# Substitutions in a minibinder against a rhodanese-related sulfurtransferase

The target was a rhodanese-related sulfurtransferase from Bacteroidota.

Target sequence: MGIVSVLFGKCQPDFKSLVDSGALIVDVRSPQEFASGHIDGSVNILLDTIGSKAVFFNKDGKPVFTCCRSGARSEIAAELLRAAAVEIYNGGAWDKLRKKI

Starting binder sequence: DSEEAERQARIMFNLHAALDRFLDRLIAKGPDGVSEDEYEILAGLFRNAFRSLDEQREEWVRRLGPERGEEIYRKARARLERSYRRLLEFRAQ

The two are predicted to dock like this:
Amino acid sequence: MGIVSVLFGKCQPDFKSLVDSGALIVDVRSPQEFASGHIDGSVNILLDTIGSKAVFFNKDGKPVFTCCRSGARSEIAAELLRAAAVEIYNGGAWDKLRKKI
Amino acid sequence: DSEEAERQARIMFNLHAALDRFLDRLIAKGPDGVSEDEYEILAGLFRNAFRSLDEQREEWVRRLGPERGEEIYRKARARLERSYRRLLEFRAQ
Repeated sequence: MGIVSVLFGKCQPDFKSLVDSGALIVDVRSPQEFASGHIDGSVNILLDTIGSKAVFFNKDGKPVFTCCRSGARSEIAAELLRAAAVEIYNGGAWDKLRKKI
Repeated sequence: DSEEAERQARIMFNLHAALDRFLDRLIAKGPDGVSEDEYEILAGLFRNAFRSLDEQREEWVRRLGPERGEEIYRKARARLERSYRRLLEFRAQ
């Protein structure tokens, strides 16, 4: 786990450490947006279909980061997967998330 | 097995509850506070939920028996229908 998890009462997870340990990155942008640039190794899953994948992510058990262009869609995806008991983090904008990992 | 089917059904109900929370937040903004994009996002999520539910019906009947499997389907579908009706009525305002 990241060393910042309990500092000052509100912590960002250690994103790089989680990804290095096998966390999944799910990009909920359109296929066109994904094709124009994305985080290497991320998986493109359209937002409106993310619920259909919840059982897979729950059974797989790895932490999941969601990302999109600006953060709004990825927060919706994160809330949905969290409802399915997936260890989930809103990664926000994909290009900013890339810099943190 | 039947234990795994029950777990998958619980996940489904939790997802539907999350859709209802999104719907409640959207309605709370009032019709003038909701963009067409926000409406279409939630409508798409409901459309996928209906499709997924209908696709899973036969599996629940097969894995849990017709009584329990049909009960899960009927309860889930009725809930989605009520929620979707709320979305449509909200948009008609």

All structures and outcomes described here are computed predictions, unverified by experiment.

## Asparagine 14 to threonine

Due to the substitution of asparagine 14 to threonine, the predicted interaction was undermined. On the binder's first helix, Asn14 had rested against target Ala83 and hydrogen-bonded to its backbone. Threonine kept the bond but lost the packing, and binder Leu15 lost contact with target Leu80. The sparser packing probably explained the decline.

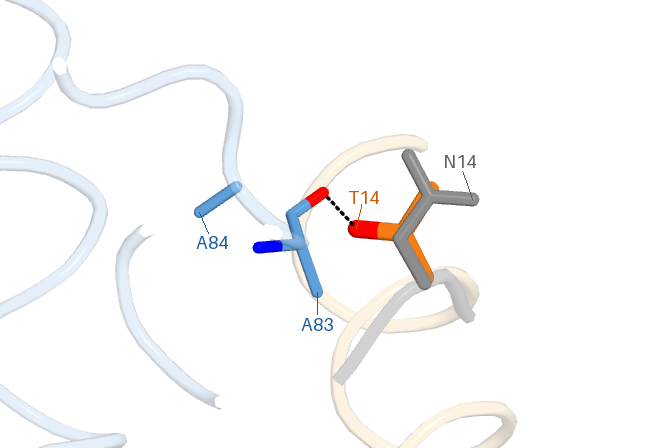
Asparagine 14 to threonine, with the old side chain in gray, the new one in orange, and target Ala83 and Ala84 in blue. Throughout, dashed lines are the polar contacts of just the one model drawn; the text follows the consensus of the predictions, so the two can differ.

## Asparagine 48 to leucine

Our calculations indicated that asparagine 48 to leucine strongly disfavored complex formation. From the binder's second helix, Asn48 had packed against target Asp48 and hydrogen-bonded to that residue's backbone and to target Ser52. The mutant could not be placed reliably on the target, plausibly because leucine's side chain, although similar in size, cannot form hydrogen bonds.

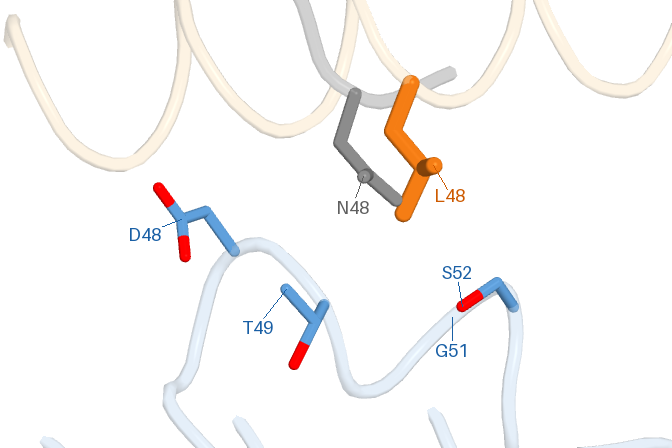
Asparagine 48 to leucine, beside target Asp48, Thr49, Gly51 and Ser52.

## Leucine 45 to lysine

Leucine 45 to lysine amounted to a major downgrade to predicted binding. Leu45, on the binder's second helix, had lain against target Asp48 and Leu80, whereas the mutant had no dependable bound arrangement. Burying a charge beside Leu80 may have cost more than any attraction to Asp48 could repay.

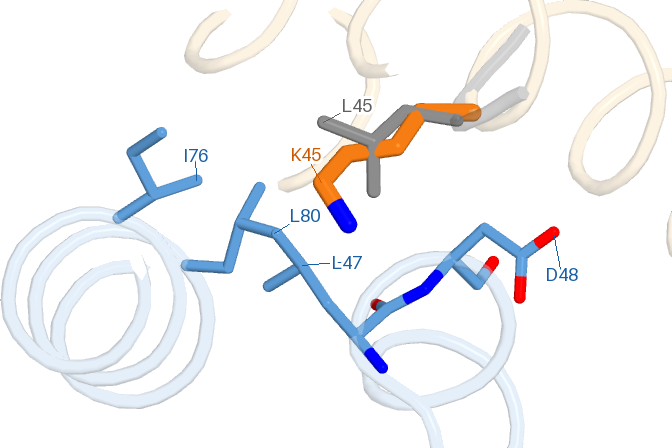
Leucine 45 to lysine, overlaid on the parent's pose, with target Leu47, Asp48, Ile76 and Leu80.

## Leucine 15 to valine

With leucine 15 to valine introduced, the binder's predicted affinity rose. Leu15, on its first helix, had touched target Gly51, Ala54 and Leu80. Valine reached only Gly51, but binder Leu19 now met target Leu80, and binder Asn48 met target Thr49. The shorter side chain may have let both helices settle more favorably. This mutant became the parent sequence, the basis for further substitution and comparison.

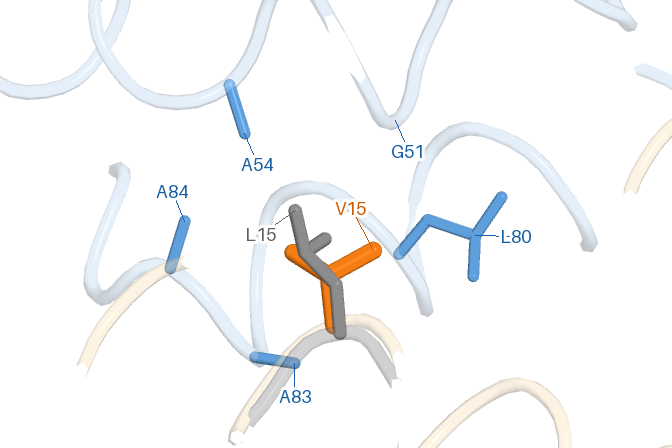
Leucine 15 to valine, among target Gly51, Ala54, Leu80, Ala83 and Ala84.

## Isoleucine 11 to valine

Compared with the parent sequence, isoleucine 11 to valine produced looser modelled binding. Ile11, on the binder's first helix, had nestled among target Val55, Asn58 and Ala84. Valine, one carbon smaller, no longer reached Asn58, which likely accounted for the loss.

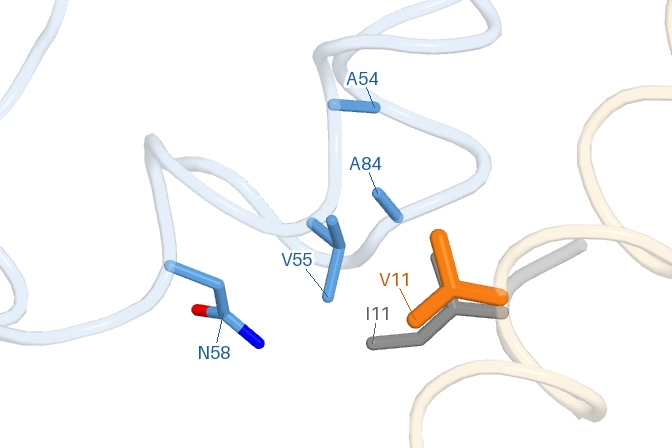
Isoleucine 11 to valine, with target Ala54, Val55, Asn58 and Ala84.

## Valine 15 to alanine

When the binder underwent the substitution of valine 15 to alanine, its complex was expected to form far less readily. Valine had sat against target Gly51, while alanine yielded no trustworthy placement. Glycine has no side chain and can leave a shallow hollow on a helix. Here leucine perhaps overfilled that space, and alanine left too much of it empty.

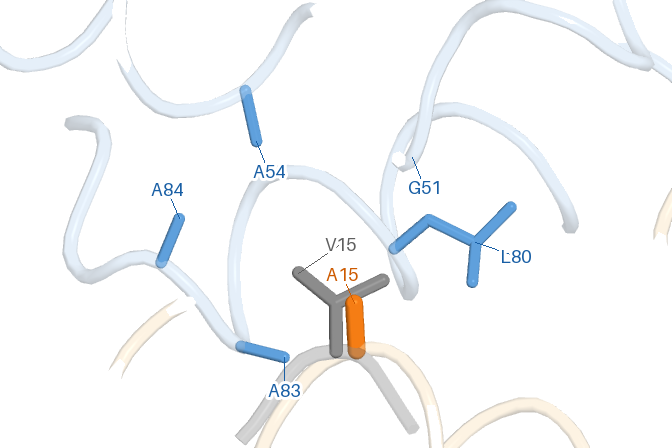
Valine 15 to alanine, facing target Gly51, Ala54, Leu80, Ala83 and Ala84.

## Serine 52 to tyrosine

Serine 52 to tyrosine left the predicted interaction essentially undisturbed. In the parent sequence, this second-helix serine only grazed the target's own Ser52. Tyrosine packed against that residue, but binder Val15 lost its contact with target Gly51. Gain and loss may have cancelled, and the substitution was not kept.

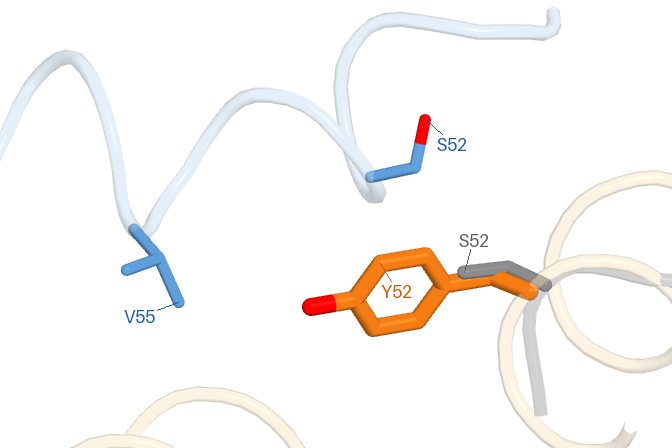
Serine 52 to tyrosine, near target Ser52 and Val55.

## Isoleucine 11 to methionine

Calculations indicated that isoleucine 11 to methionine greatly disfavored association. Like valine at this position, methionine retained target Val55 and Ala84 but lost Asn58. A regained hydrogen bond from binder Asn48 to the backbone of target Asp48 did not compensate. Isoleucine's particular shape seemed to matter, although the contacts did not explain why methionine cost more than valine.

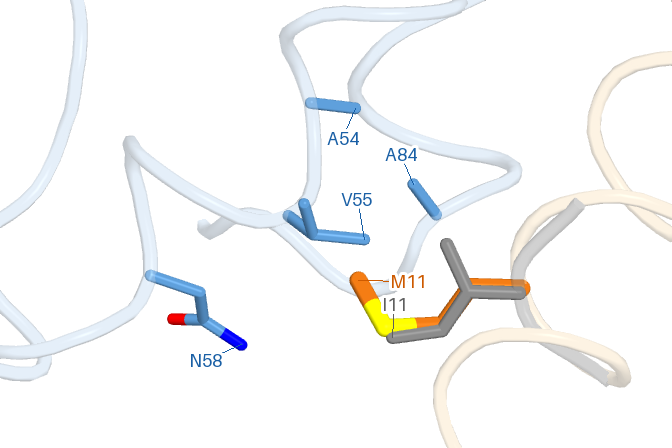
Isoleucine 11 to methionine, with target Ala54, Val55, Asn58 and Ala84.

## Arginine 51 to valine

Arginine 51 to valine could be thought of as neutral for predicted binding. Arg51, on the binder's second helix, had merely brushed target Thr49, so there was probably little to lose. Valine made no lasting contact, and new packing between binder Ile41 and target Ile76 brought no evident benefit. The parent sequence stood.

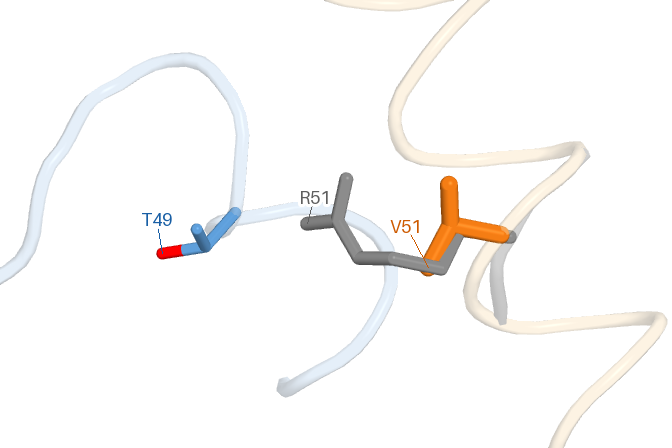
Arginine 51 to valine, near target Thr49.

## Phenylalanine 22 to asparagine

With phenylalanine 22 changed to asparagine, computed affinity fell. The aromatic ring, on the binder's first helix, had covered target Ile76, Glu79 and Leu80. Asparagine offered only a hydrogen bond to Glu79, apparently a poor exchange for shielding a largely hydrophobic patch from water.

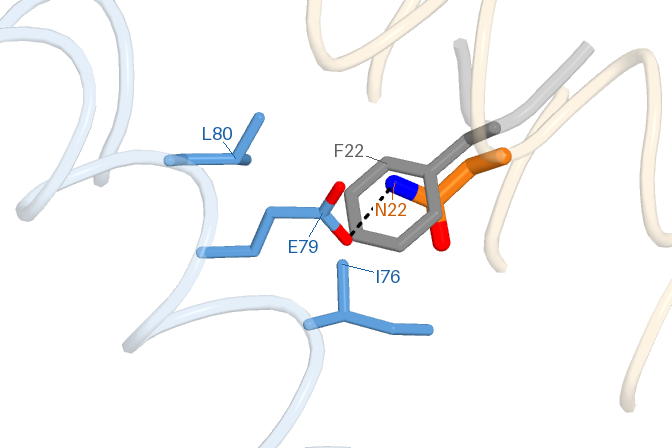
Phenylalanine 22 to asparagine, opposite target Ile76, Glu79 and Leu80.

## Arginine 25 to glycine

Relative to the parent sequence, arginine 25 to glycine gave roughly equivalent predicted binding. Arg25, on the binder's first helix, had formed a salt bridge with target Glu79, whereas glycine made no persistent contact. Salt bridges often add little where water competes for both charges, as may have happened here. Arginine was retained.

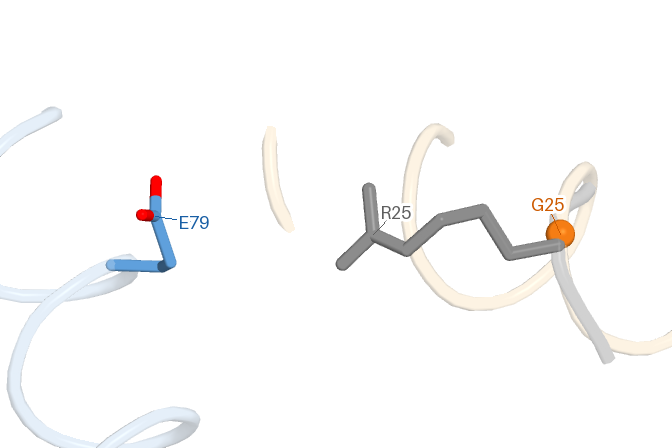
Arginine 25 to glycine, beside target Glu79.

## Phenylalanine 22 to methionine

Once the binder carried phenylalanine 22 to methionine, its complex was predicted to form more readily. Methionine covered target Ile76, Glu79 and Leu80 just as the ring had, so the contacts alone did not explain the gain. Its flexible side chain may have fitted the patch better while supplying the nonpolar surface that asparagine lacked. This mutant, which also carried Val15, became the parent sequence.

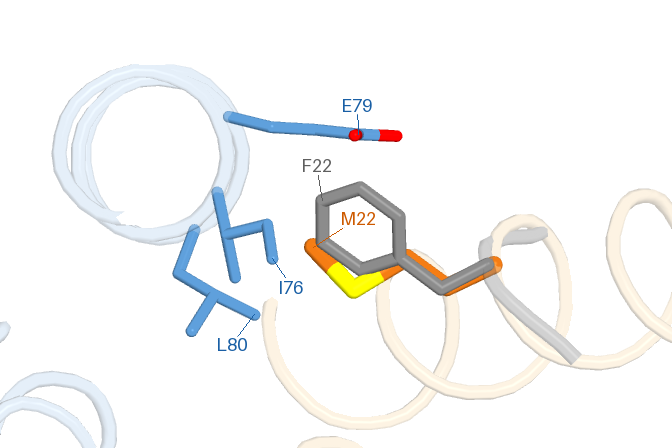
Phenylalanine 22 to methionine, opposite target Ile76, Glu79 and Leu80.

## Arginine 25 to lysine

After the substitution of arginine 25 to lysine, the modelled interaction was largely undisturbed. Lysine preserved the positive charge and the salt bridge to target Glu79. Together with the glycine mutant, this suggested a tolerant position, and the parent sequence stayed as it was.

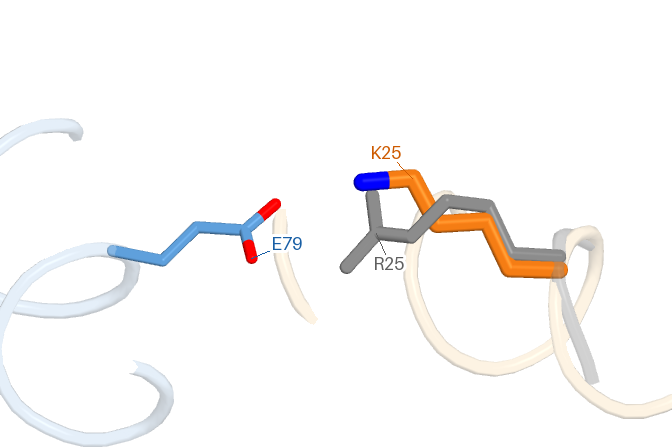
Arginine 25 to lysine, beside target Glu79.

## Aspartate 24 to glutamate

Our calculations indicated that aspartate 24 to glutamate was about neutral toward complex formation. Neither acidic side chain engaged the target consistently from this spot on the binder's first helix, so the extra length presumably had nothing to act on. The substitution was set aside.

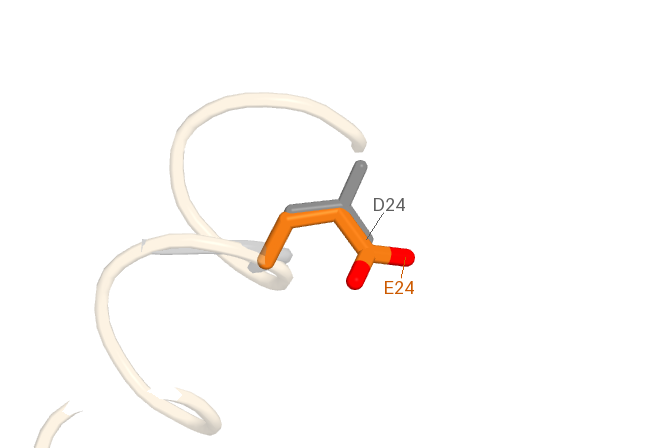
Aspartate 24 to glutamate, with no target residue close enough to be drawn.

## Glycine 44 to tyrosine

Glycine 44 to tyrosine was a severe downgrade to predicted binding. Gly44, on the binder's second helix, had scarcely met target Asp48. Tyrosine packed against that residue, but binder Asn48, one helical turn away, lost its hydrogen bond to target Ser52. The bulky ring may have wedged apart surfaces that needed to lie close.

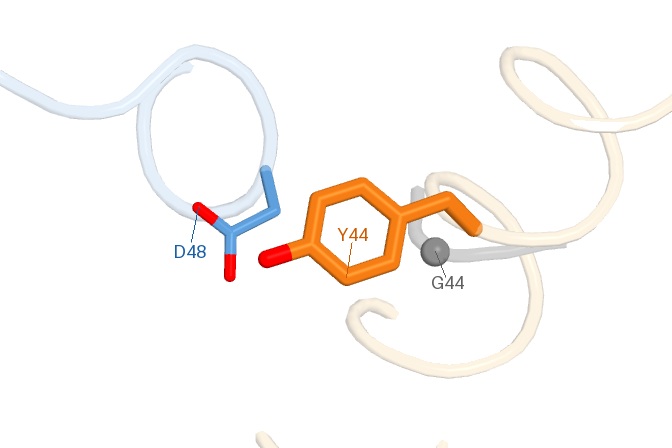
Glycine 44 to tyrosine, next to target Asp48.

## Isoleucine 41 to valine

With isoleucine 41 to valine introduced, expected affinity held about steady. From the binder's second helix, both side chains only skimmed target Leu47, Asp48 and Ile76, so removing a carbon probably sacrificed little. Isoleucine was kept.

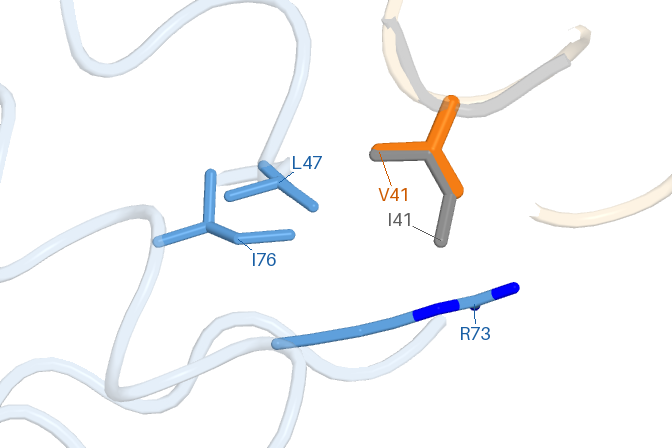
Isoleucine 41 to valine, near target Leu47, Arg73 and Ile76.

## Asparagine 48 to methionine

Asparagine 48 to methionine, when compared with the parent sequence, produced looser predicted binding. Methionine still lay against target Asp48, but gave up the packing with target Thr49 and the hydrogen bond to target Ser52. As with the leucine mutant, the result pointed to a need for a compact polar side chain here.

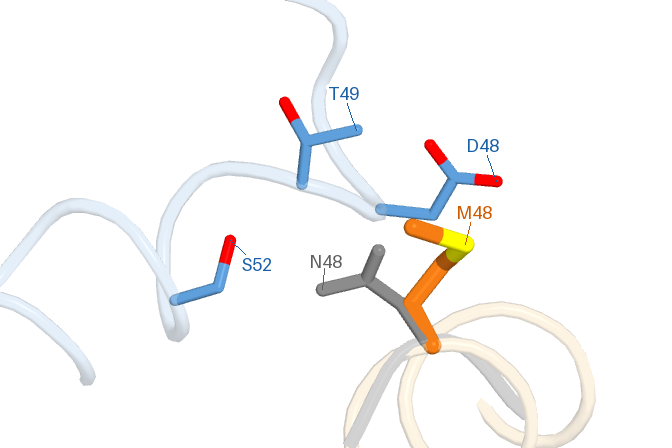
Asparagine 48 to methionine, beside target Asp48, Thr49 and Ser52.

## The resulting design

The best design carried two substitutions, leucine 15 to valine and phenylalanine 22 to methionine. Its predicted binding was far better than that of the starting sequence, and its interface was modelled with confidence.

Final binder sequence: DSEEAERQARIMFNVHAALDRMLDRLIAKGPDGVSEDEYEILAGLFRNAFRSLDEQREEWVRRLGPERGEEIYRKARARLERSYRRLLEFRAQ

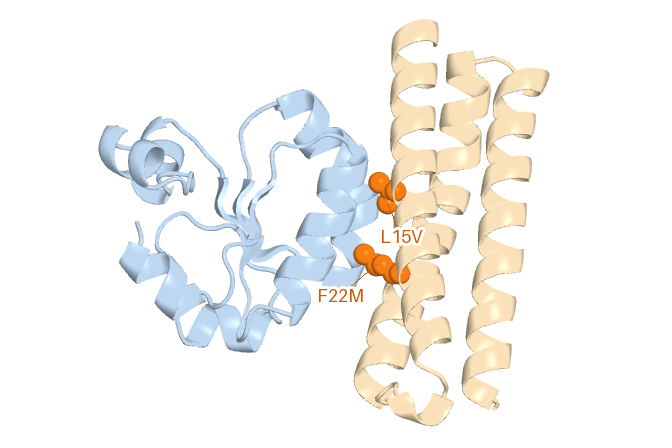
The whole final complex, with the target in pale blue, the binder in pale orange, and the side chains that differ from the start as orange spheres.

## What this target wants from a binder

Along the binder's first helix, the predictions favored nonpolar side chains of well-matched size and shape. Isoleucine at position 11 spanned target Val55, Asn58 and Ala84, and outperformed both valine and methionine. Valine suited position 15, opposite target Gly51, better than the larger leucine or the smaller alanine, and came with a contact between binder Leu19 and target Leu80. At position 22, over target Ile76, Glu79 and Leu80, flexible methionine beat phenylalanine, which in turn beat polar asparagine. Asparagine was, however, preferred to threonine at position 14, against target Ala83.

On the second helix, the predictions favored hydrophobic Leu45 against target Leu47, Asp48 and Leu80, and polar Asn48 hydrogen-bonded to target Ser52. They argued against a bulky ring at position 44, a positive charge at 45 and a nonpolar side chain at 48. Binder positions 24, 25, 41, 51 and 52 tolerated the substitutions tried, and even the salt bridge to target Glu79 appeared dispensable.